Side-chain replacements in a nanobody against prefoldin subunit beta

A phenylalanine stands out from one helix of the target, prefoldin subunit beta from a Thermoplasmata archaeon. The nanobody's site spans this ring, a second helix and loops near both ends of the chain. All structures and binding effects described here come from computation, not from experiment.

Target sequence: MDTNDIPQQLQDKIARFQQLSQQLQVVSAQLQQVQQQRTEVDSAKEAMDGLEKGAAVYKSAGAIMIQVKDVDALKADLVERSEELEVKVKSYSKHEESLKKTVDDLRNELTVALGQGPAGGMS

Starting nanobody: QVQLQESGGGLVQAGGSLRLSCAASGRTSSIVLMGWFRKAPGKEREFVAAIFRAIGIPYYADSVKGRFAFSRDNAKNTVYLQMNSLKPEDTAVYYCVAVAPSGYSAPSGKLRWYWGQGTQVTVSS

Co-folded model of the target and the binder:
């Protein structure tokens, strides 16, 4: 029975692995959300680049659509927003990459330690 | 507080295939890892394959990599080991294993190994 117990220091490493894996899931979801927002803003920028002068432009304001009076100001806002989102994507991507490396390193260590199984024979 | 039931063992000719199944019951939500070990006569038991619950990518012993495929059906709390291109040296009793807490009422109980009864795989030349 004692041979099936996992040593405390390995249990601590498993707990850290589970915690960081959970953080990775959160960061990956946040990155996906920010990437989707960037895609939407970039699509709006492209659509506005194709507009004829004087075309009516509307933006969503919750449950309603509001006509945009100053189209050039909207274009500038979209450019600024795209740049902000690009910075966020880079930041979250860097964080995700770092977490993936740490999680993978822990997984490899645990794979070696747990691959030996419990001490002694099986019964 | 986990019970494991293997199935799918048997006799097969070299080059053939078998699929092992392992169904988990009990406090399955607390399982950290599920996997397979094997024990051949006259040899020490040997790690075969496992998957962590947190990361869904299985890992394998070098001796089976490329021939065995591990998969998981979370809805059924079941793992599978697809064994292809079987060789006589794969002959062993295959044990399903899990790492999970031992405590009855505490989800943070100390982790320990749980073992199935084993299923015999025999690969003839």
């Amino acid at each position: 029975m004692d041979t099936n117990d996992i040593p405390q220091q390995l249990q601590d490493k498993i707990a850290r692995f589970q915690q960081l894996s959970q953080q990775l899931q959160v960061v990956s979801a946040q990155l996906q959300q920010v990437q989707q927002q960037r895609t939407e803003v970039d699509s709006a920028k492209e659509a506005m680049d194709g507009l004829e002068k004087g075309a009516a432009v509307y933006k969503s304001a919750g449950a309603i659509m509001i006509q945009v009076k100053d189209v050039d100001a909207l274009k500038a806002d979209l450019v600024e927003r795209s740049e902000e989102l690009e910075v966020k994507v880079k930041s979250y991507s860097k964080h995700e990459e770092s977490l993936k490396k740490t999680v993978d390193d822990l997984r490899n260590e645990l794979t070696v330690a747990l691959g030996q199984g419990p001490a002694g024979g099986m019964s | 507080q986990v019970q494991l039931q293997e199935s799918g063992g048997g006799l097969v000719q070299a080059g053939g295939s078998l699929r092992l199944s392992c169904a988990a019951s009990g406090r399955t939500s607390s399982i950290v890892l599920m996997g397979w070990f094997r024990k051949a006569p006259g040899k020490e038991r040997e790690f075969v394959a496992a998957i962590f619950r947190a990361i869904g990518i299985p890992y394998y012993a070098d001796s089976v990599k490329g021939r065995f495929a591990f998969s998981r059906d979370n809805a059924k709390n079941t793992v599978y080991l697809q064994m292809n291109s079987l060789k006589p040296e794969d002959t062993a009793v295959y044990y399903c294993v899990a790492v999970a807490p031992s405590g009855y009422s505490a989800p943070s109980g100390k982790l320990r190994w749980y073992w199935g009864q084993g299923t015999q795989v025999t690969v003839s030349s």

Residues are numbered sequentially along each chain, without an antibody numbering scheme. Each mutant is compared with the parent sequence, the best design so far. Replacements are always in the nanobody.

V99T+R112Y changes CDR3, where Val99 rests against the target's Ile6 and Arg112 against its Asn4. Predicted affinity decreases sharply, and the parent sequence stays. The mutant has no reliable modelled pose, so contacts cannot explain the loss.

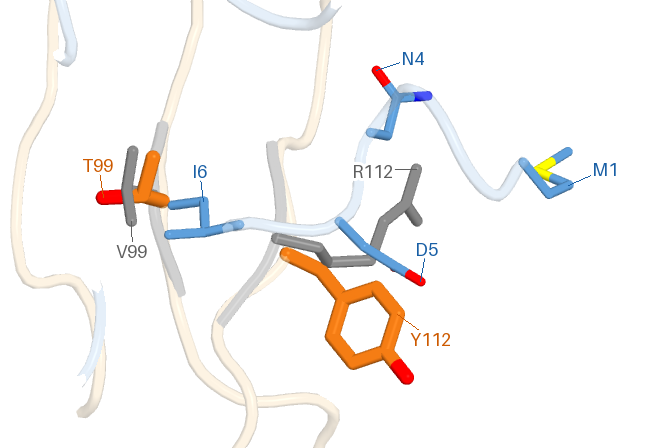
V99T+R112Y laid onto the parent's pose near target Met1, Asn4, Asp5 and Ile6, with old side chains gray, new ones orange and target residues blue. Here and below, any dashes link polar atoms that lie close in one sampled model; the text counts only contacts that most of the models share.

I55D+V99I replaces CDR2's Ile55, which touches the target's Phe17 and Val103, and Val99, which meets its Ile6. The pair is predicted to boost binding and becomes the parent sequence. Asp55 keeps touching Phe17 and forms a salt bridge with the target's Arg107, while Ile99 spans its Ile6 and Leu114. Charge pairing and fuller hydrophobic packing may both help, despite a lost hydrogen bond from the nanobody's Ile57 backbone to Arg107.

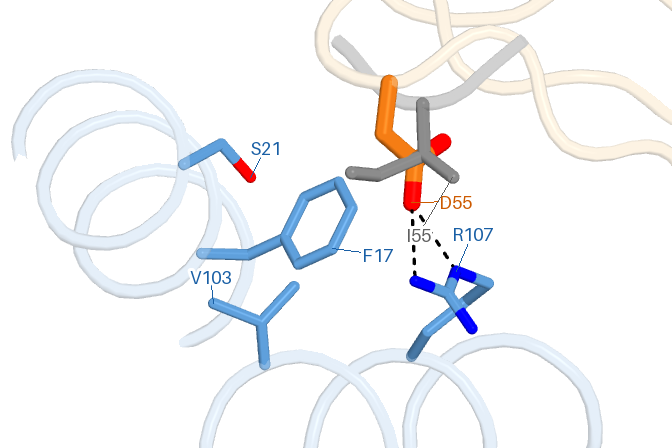
I55D beside target Phe17, Ser21, Val103 and Arg107.

In V32Y+R112K, the outgoing Val32 of CDR1 only grazes the target's Ile14 and Gln18, and Arg112 lies against its Asn4. The modelled interaction gets weaker, so neither replacement is kept. Tyr32 presses on Ile14 and Gln18, and Lys112 forms salt bridges with the target's Asp2 and Asp5. These added contacts do not explain the decline, though the tyrosine may be too bulky.

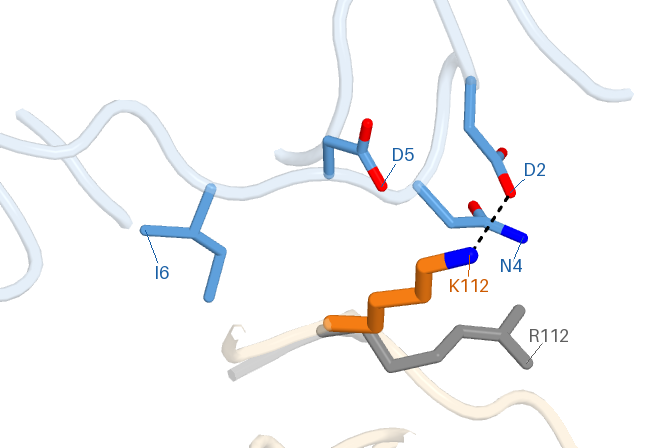
R112K with target Asp2, Asn4, Asp5 and Ile6.

Y59W+L111G alters CDR2's Tyr59, next to the target's Thr111, and CDR3's Leu111, nestled against its Ile6, Gln11 and Ile14. This is predicted to diminish binding greatly, and the mutant is dropped. Gly111 retains the backbone hydrogen bonds but has no side chain to pack, a likely cost. Trp59 hydrogen-bonds to Thr111 and reaches the target's Arg107 and Leu114, which the nanobody's Phe52 no longer touches, so the larger ring may share the blame.

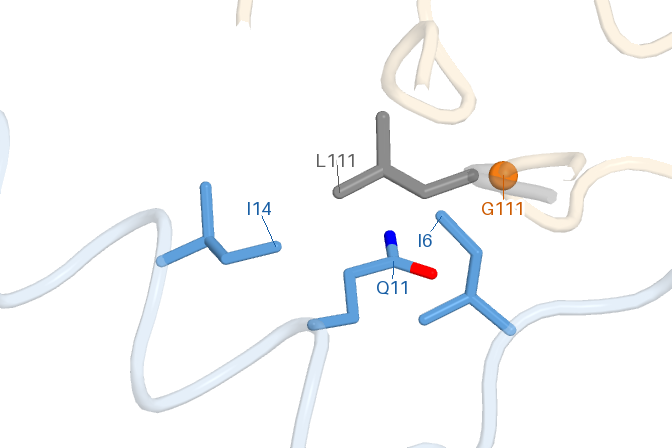
L111G among target Ile6, Gln11 and Ile14.

G103S+K110N involves two CDR3 residues: Gly103, with no lasting target contact, and Lys110, hydrogen-bonded to the target's Gln8. Predicted affinity is essentially unchanged, and the parent sequence stands. Ser103 also stays clear of the target, while Asn110 makes a backbone hydrogen bond with the target's Gln11, perhaps an even trade.

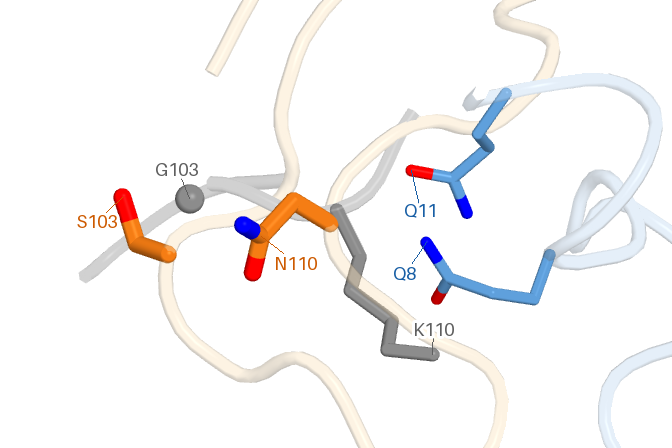
G103S+K110N shown with target Gln8 and Gln11.

V32L+D55F replaces Val32, at the fringe of the target's Ile14 and Gln18, and Asp55, which touches its Phe17 and pairs with its Arg107. Predicted affinity decreases, and both are discarded. Leu32 meets Gln18, and Phe55 lies against Phe17, Arg107 and the target's Val103. The ring probably cannot make up for the salt bridge, although the leucine could also cost something.

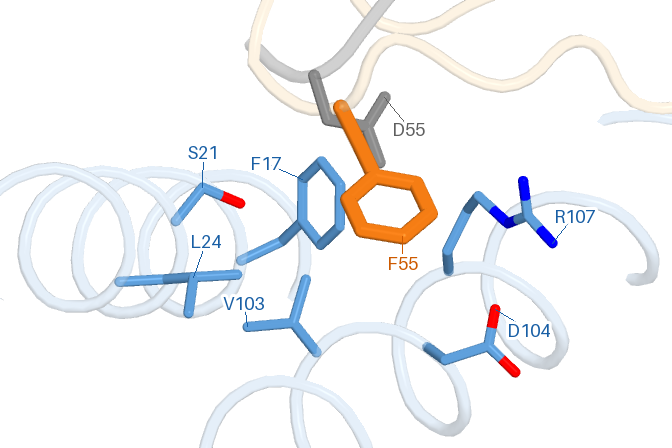
D55F near target Phe17, Val103, Asp104 and Arg107.

A54T+R112Y changes CDR2's Ala54, in contact with the target's Phe17 and Gln18, and Arg112, beside its Asn4. With a weaker modelled interaction, the mutant is set aside. Thr54 gains a backbone hydrogen bond with the target's Gln25 but leaves Phe17, and Tyr112 shifts to its Asp5. The nanobody's Leu111 loses both packing and backbone pairing with the target's Ile6. R112Y has now appeared in two unfavorable mutants, so it may disturb this stretch.

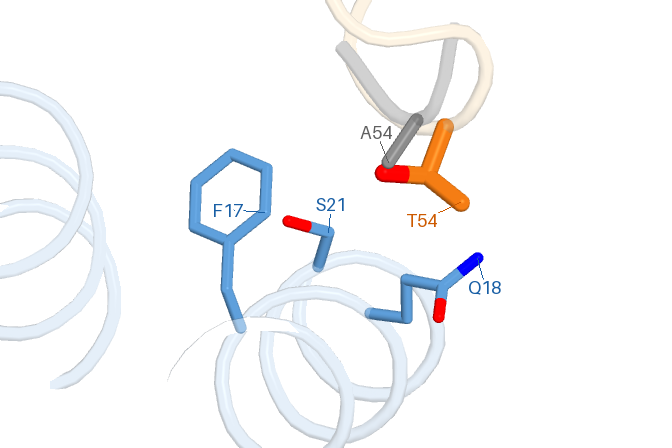
A54T next to target Phe17, Gln18 and Ser21.

Y59L+W113Y replaces Tyr59, on the target's Thr111, and CDR3's Trp113, which pairs backbones with its Asn4 and touches its Ile6, Leu114, Gly117 and Pro118. Predicted binding holds about level, leaving the parent sequence in place. Tyr113 preserves the Asn4, Ile6 and Pro118 contacts, and Leu59 extends to the target's Arg107 and Leu110. A smaller aromatic ring seems adequate at 113, at least in this combination.

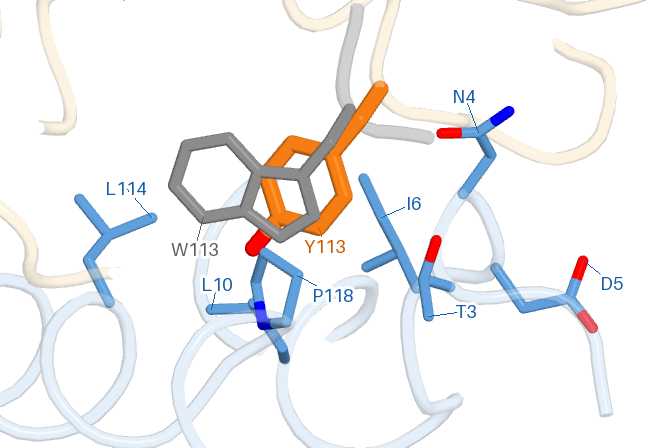
W113Y with target Asn4, Ile6, Leu114 and Pro118.

V32I+D55H again changes Val32, which skims the target's Ile14 and Gln18, and Asp55, which sits by its Phe17 and bridges to its Arg107. The combination is predicted to diminish binding and is not retained. Ile32 contacts Gln18, while His55 touches Phe17 and Arg107 without a salt bridge. As with phenylalanine, the missing negative charge is a plausible cause, but position 32 has again grown at the same time.

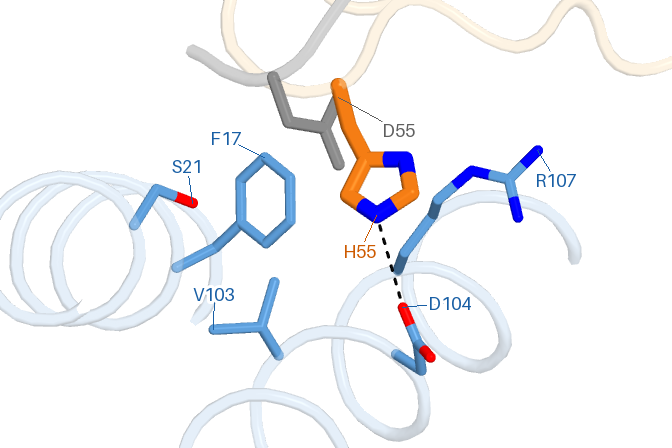
D55H near target Phe17, Ser21, Asp104 and Arg107.

L33Y+A54V acts on CDR1's Leu33, which scarcely reaches the target's Leu114, and Ala54, against its Phe17 and Gln18. Predicted affinity increases, making this the new parent sequence. Tyr33 settles onto Leu114. Val54 keeps alanine's contacts, adds the target's Ser21 and Gln22, and makes a backbone hydrogen bond with its Gln25. Both probably fill spare room, and valine, unlike the similarly shaped but polar threonine, stays on Phe17.

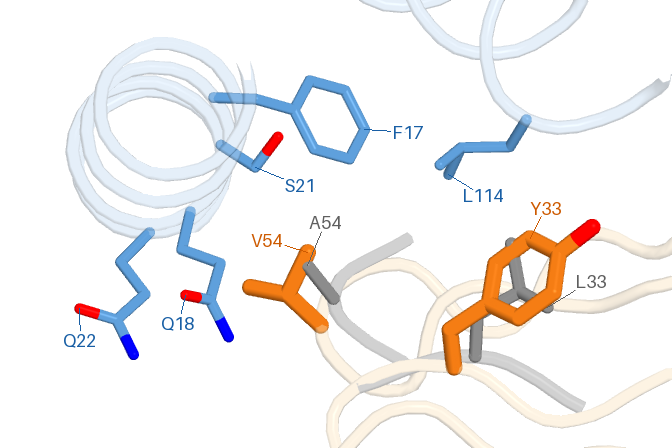
L33Y+A54V with target Phe17, Gln18, Ser21, Gln22 and Leu114.

F52M+W113T replaces CDR2's Phe52, set against the target's Phe17, Leu110 and Leu114, and Trp113, which stretches from its Asn4 and Ile6 to Leu114, Gly117 and Pro118. The modelled interaction gets much weaker, and the parent sequence remains. Met52 touches only Phe17, and Thr113 keeps just the Asn4 backbone bond and the Ile6 contact. Losing both rings probably strips much of the hydrophobic packing, though their shares cannot be separated.

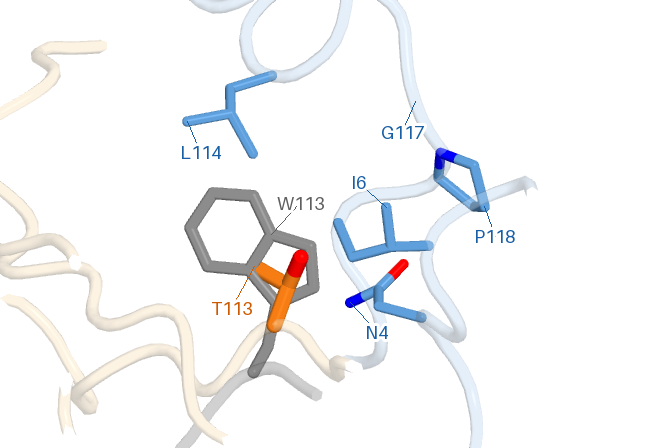
W113T with target Asn4, Ile6, Leu114, Gly117 and Pro118.

Y33M+Y59Q exchanges the tyrosines resting on the target's Leu114 and Thr111, respectively. Predicted affinity hardly moves, so neither is carried forward. Met33 only brushes Leu114, while Gln59 touches Thr111 and the target's Arg107. Neither position appears to require a ring, which hints that Val54 supplied much of the earlier gain.

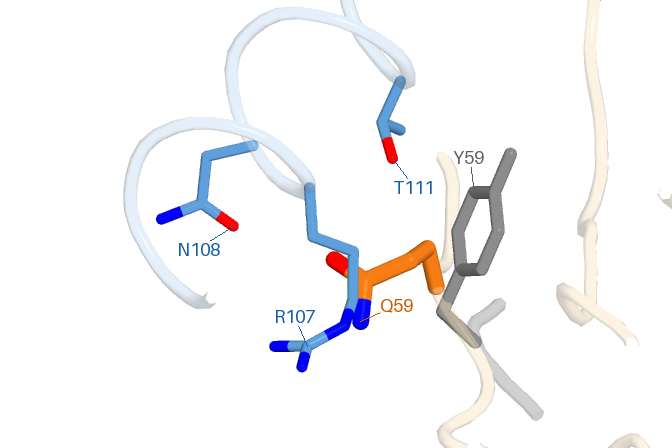
Y59Q beside target Arg107, Asn108 and Thr111.

K110N+R112K changes Lys110, now only loosely near the target's Gln8 and Gln11, and Arg112, on its Asn4. The modelled interaction is about as strong as before, and the parent sequence is kept. Asn110 makes its backbone hydrogen bond with Gln11, and Lys112 again pairs with the target's Asp2 and Asp5. Salt bridges to this presumably mobile loop seem worth little, and the result points to V32Y as the earlier liability.

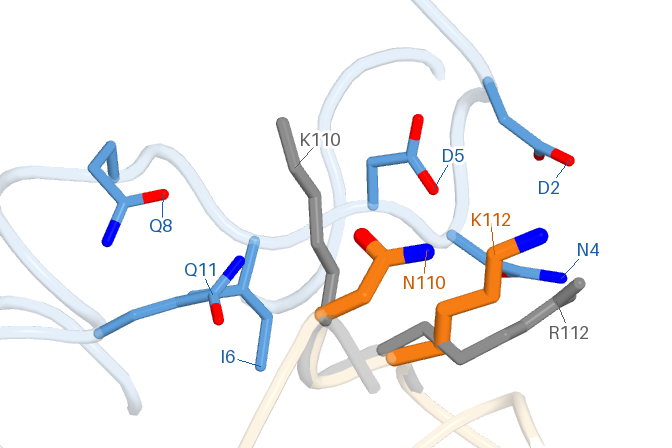
K110N+R112K with target Asp2, Asn4, Asp5, Gln8 and Gln11.

V32Y+Y33N replaces Val32, now against the target's Gln18, and Tyr33, against its Leu114. A steep drop in predicted affinity rules the mutant out. Tyr32 still meets Gln18, but Asn33 leaves Leu114 and only grazes the target's Ile14. Bulk at 32 and a short polar side chain beside a hydrophobic patch may both hurt.

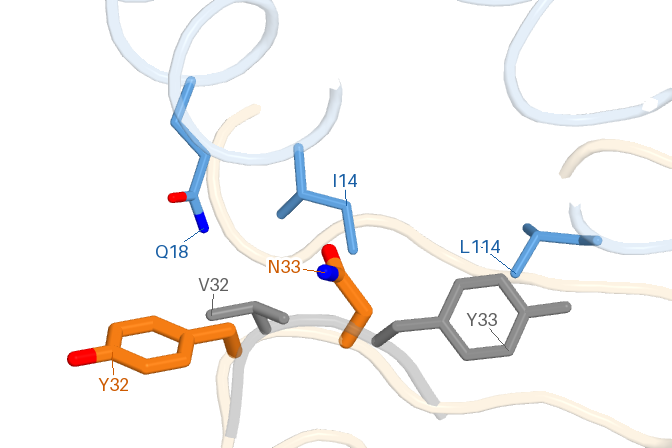
V32Y+Y33N near target Ile14, Gln18 and Leu114.

Y104P+K110S alters CDR3's Tyr104, which has no persistent target contact, and Lys110, at the edge of the target's Gln8 and Gln11. No real change in binding is predicted, and the parent sequence stays. Pro104 remains out of contact and Ser110 just skims Gln11, suggesting that both positions are peripheral.

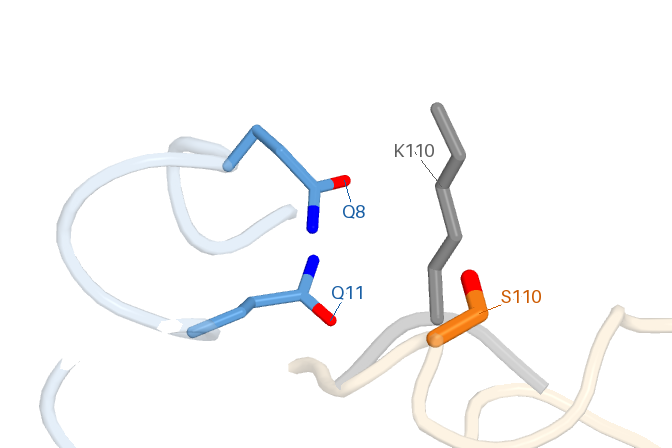
K110S beside target Gln8 and Gln11.

The best design overall carries L33Y+A54V+I55D+V99I. It is predicted to bind far more strongly than the starting nanobody, with moderate confidence in the modelled interface.

Final nanobody: QVQLQESGGGLVQAGGSLRLSCAASGRTSSIVYMGWFRKAPGKEREFVAAIFRVDGIPYYADSVKGRFAFSRDNAKNTVYLQMNSLKPEDTAVYYCVAIAPSGYSAPSGKLRWYWGQGTQVTVSS

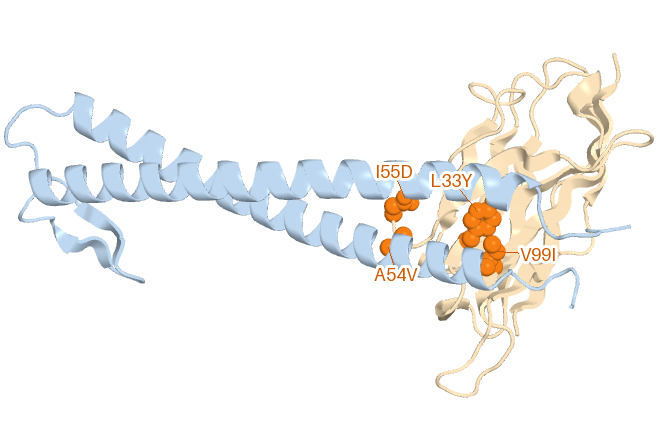
The final complex, with the target pale blue, the nanobody pale orange and side chains that differ from the start as orange spheres.

Against this target, the predictions favor hydrophobic cover for its Ile6, Ile14, Phe17, Leu110 and Leu114. The nanobody supplies this through Phe52, Ile99, Leu111 and an aromatic residue at 113, with the backbones of 111 and 113 pairing with the target's N-terminal loop. They also favor valine at 54 against the target's Phe17, a negative charge at 55 facing its Arg107, and a sizeable, largely nonpolar side chain at 33. Nanobody positions 103, 104 and 110 look tolerant, and 59 accepts leucine or glutamine.

Because replacements came in pairs, the cautions are inferences. The predictions argue against enlarging the nanobody's Val32, removing the charge at 55, placing tyrosine at 112 or tryptophan at 59, and stripping hydrophobic bulk from 33, 52, 111 or 113.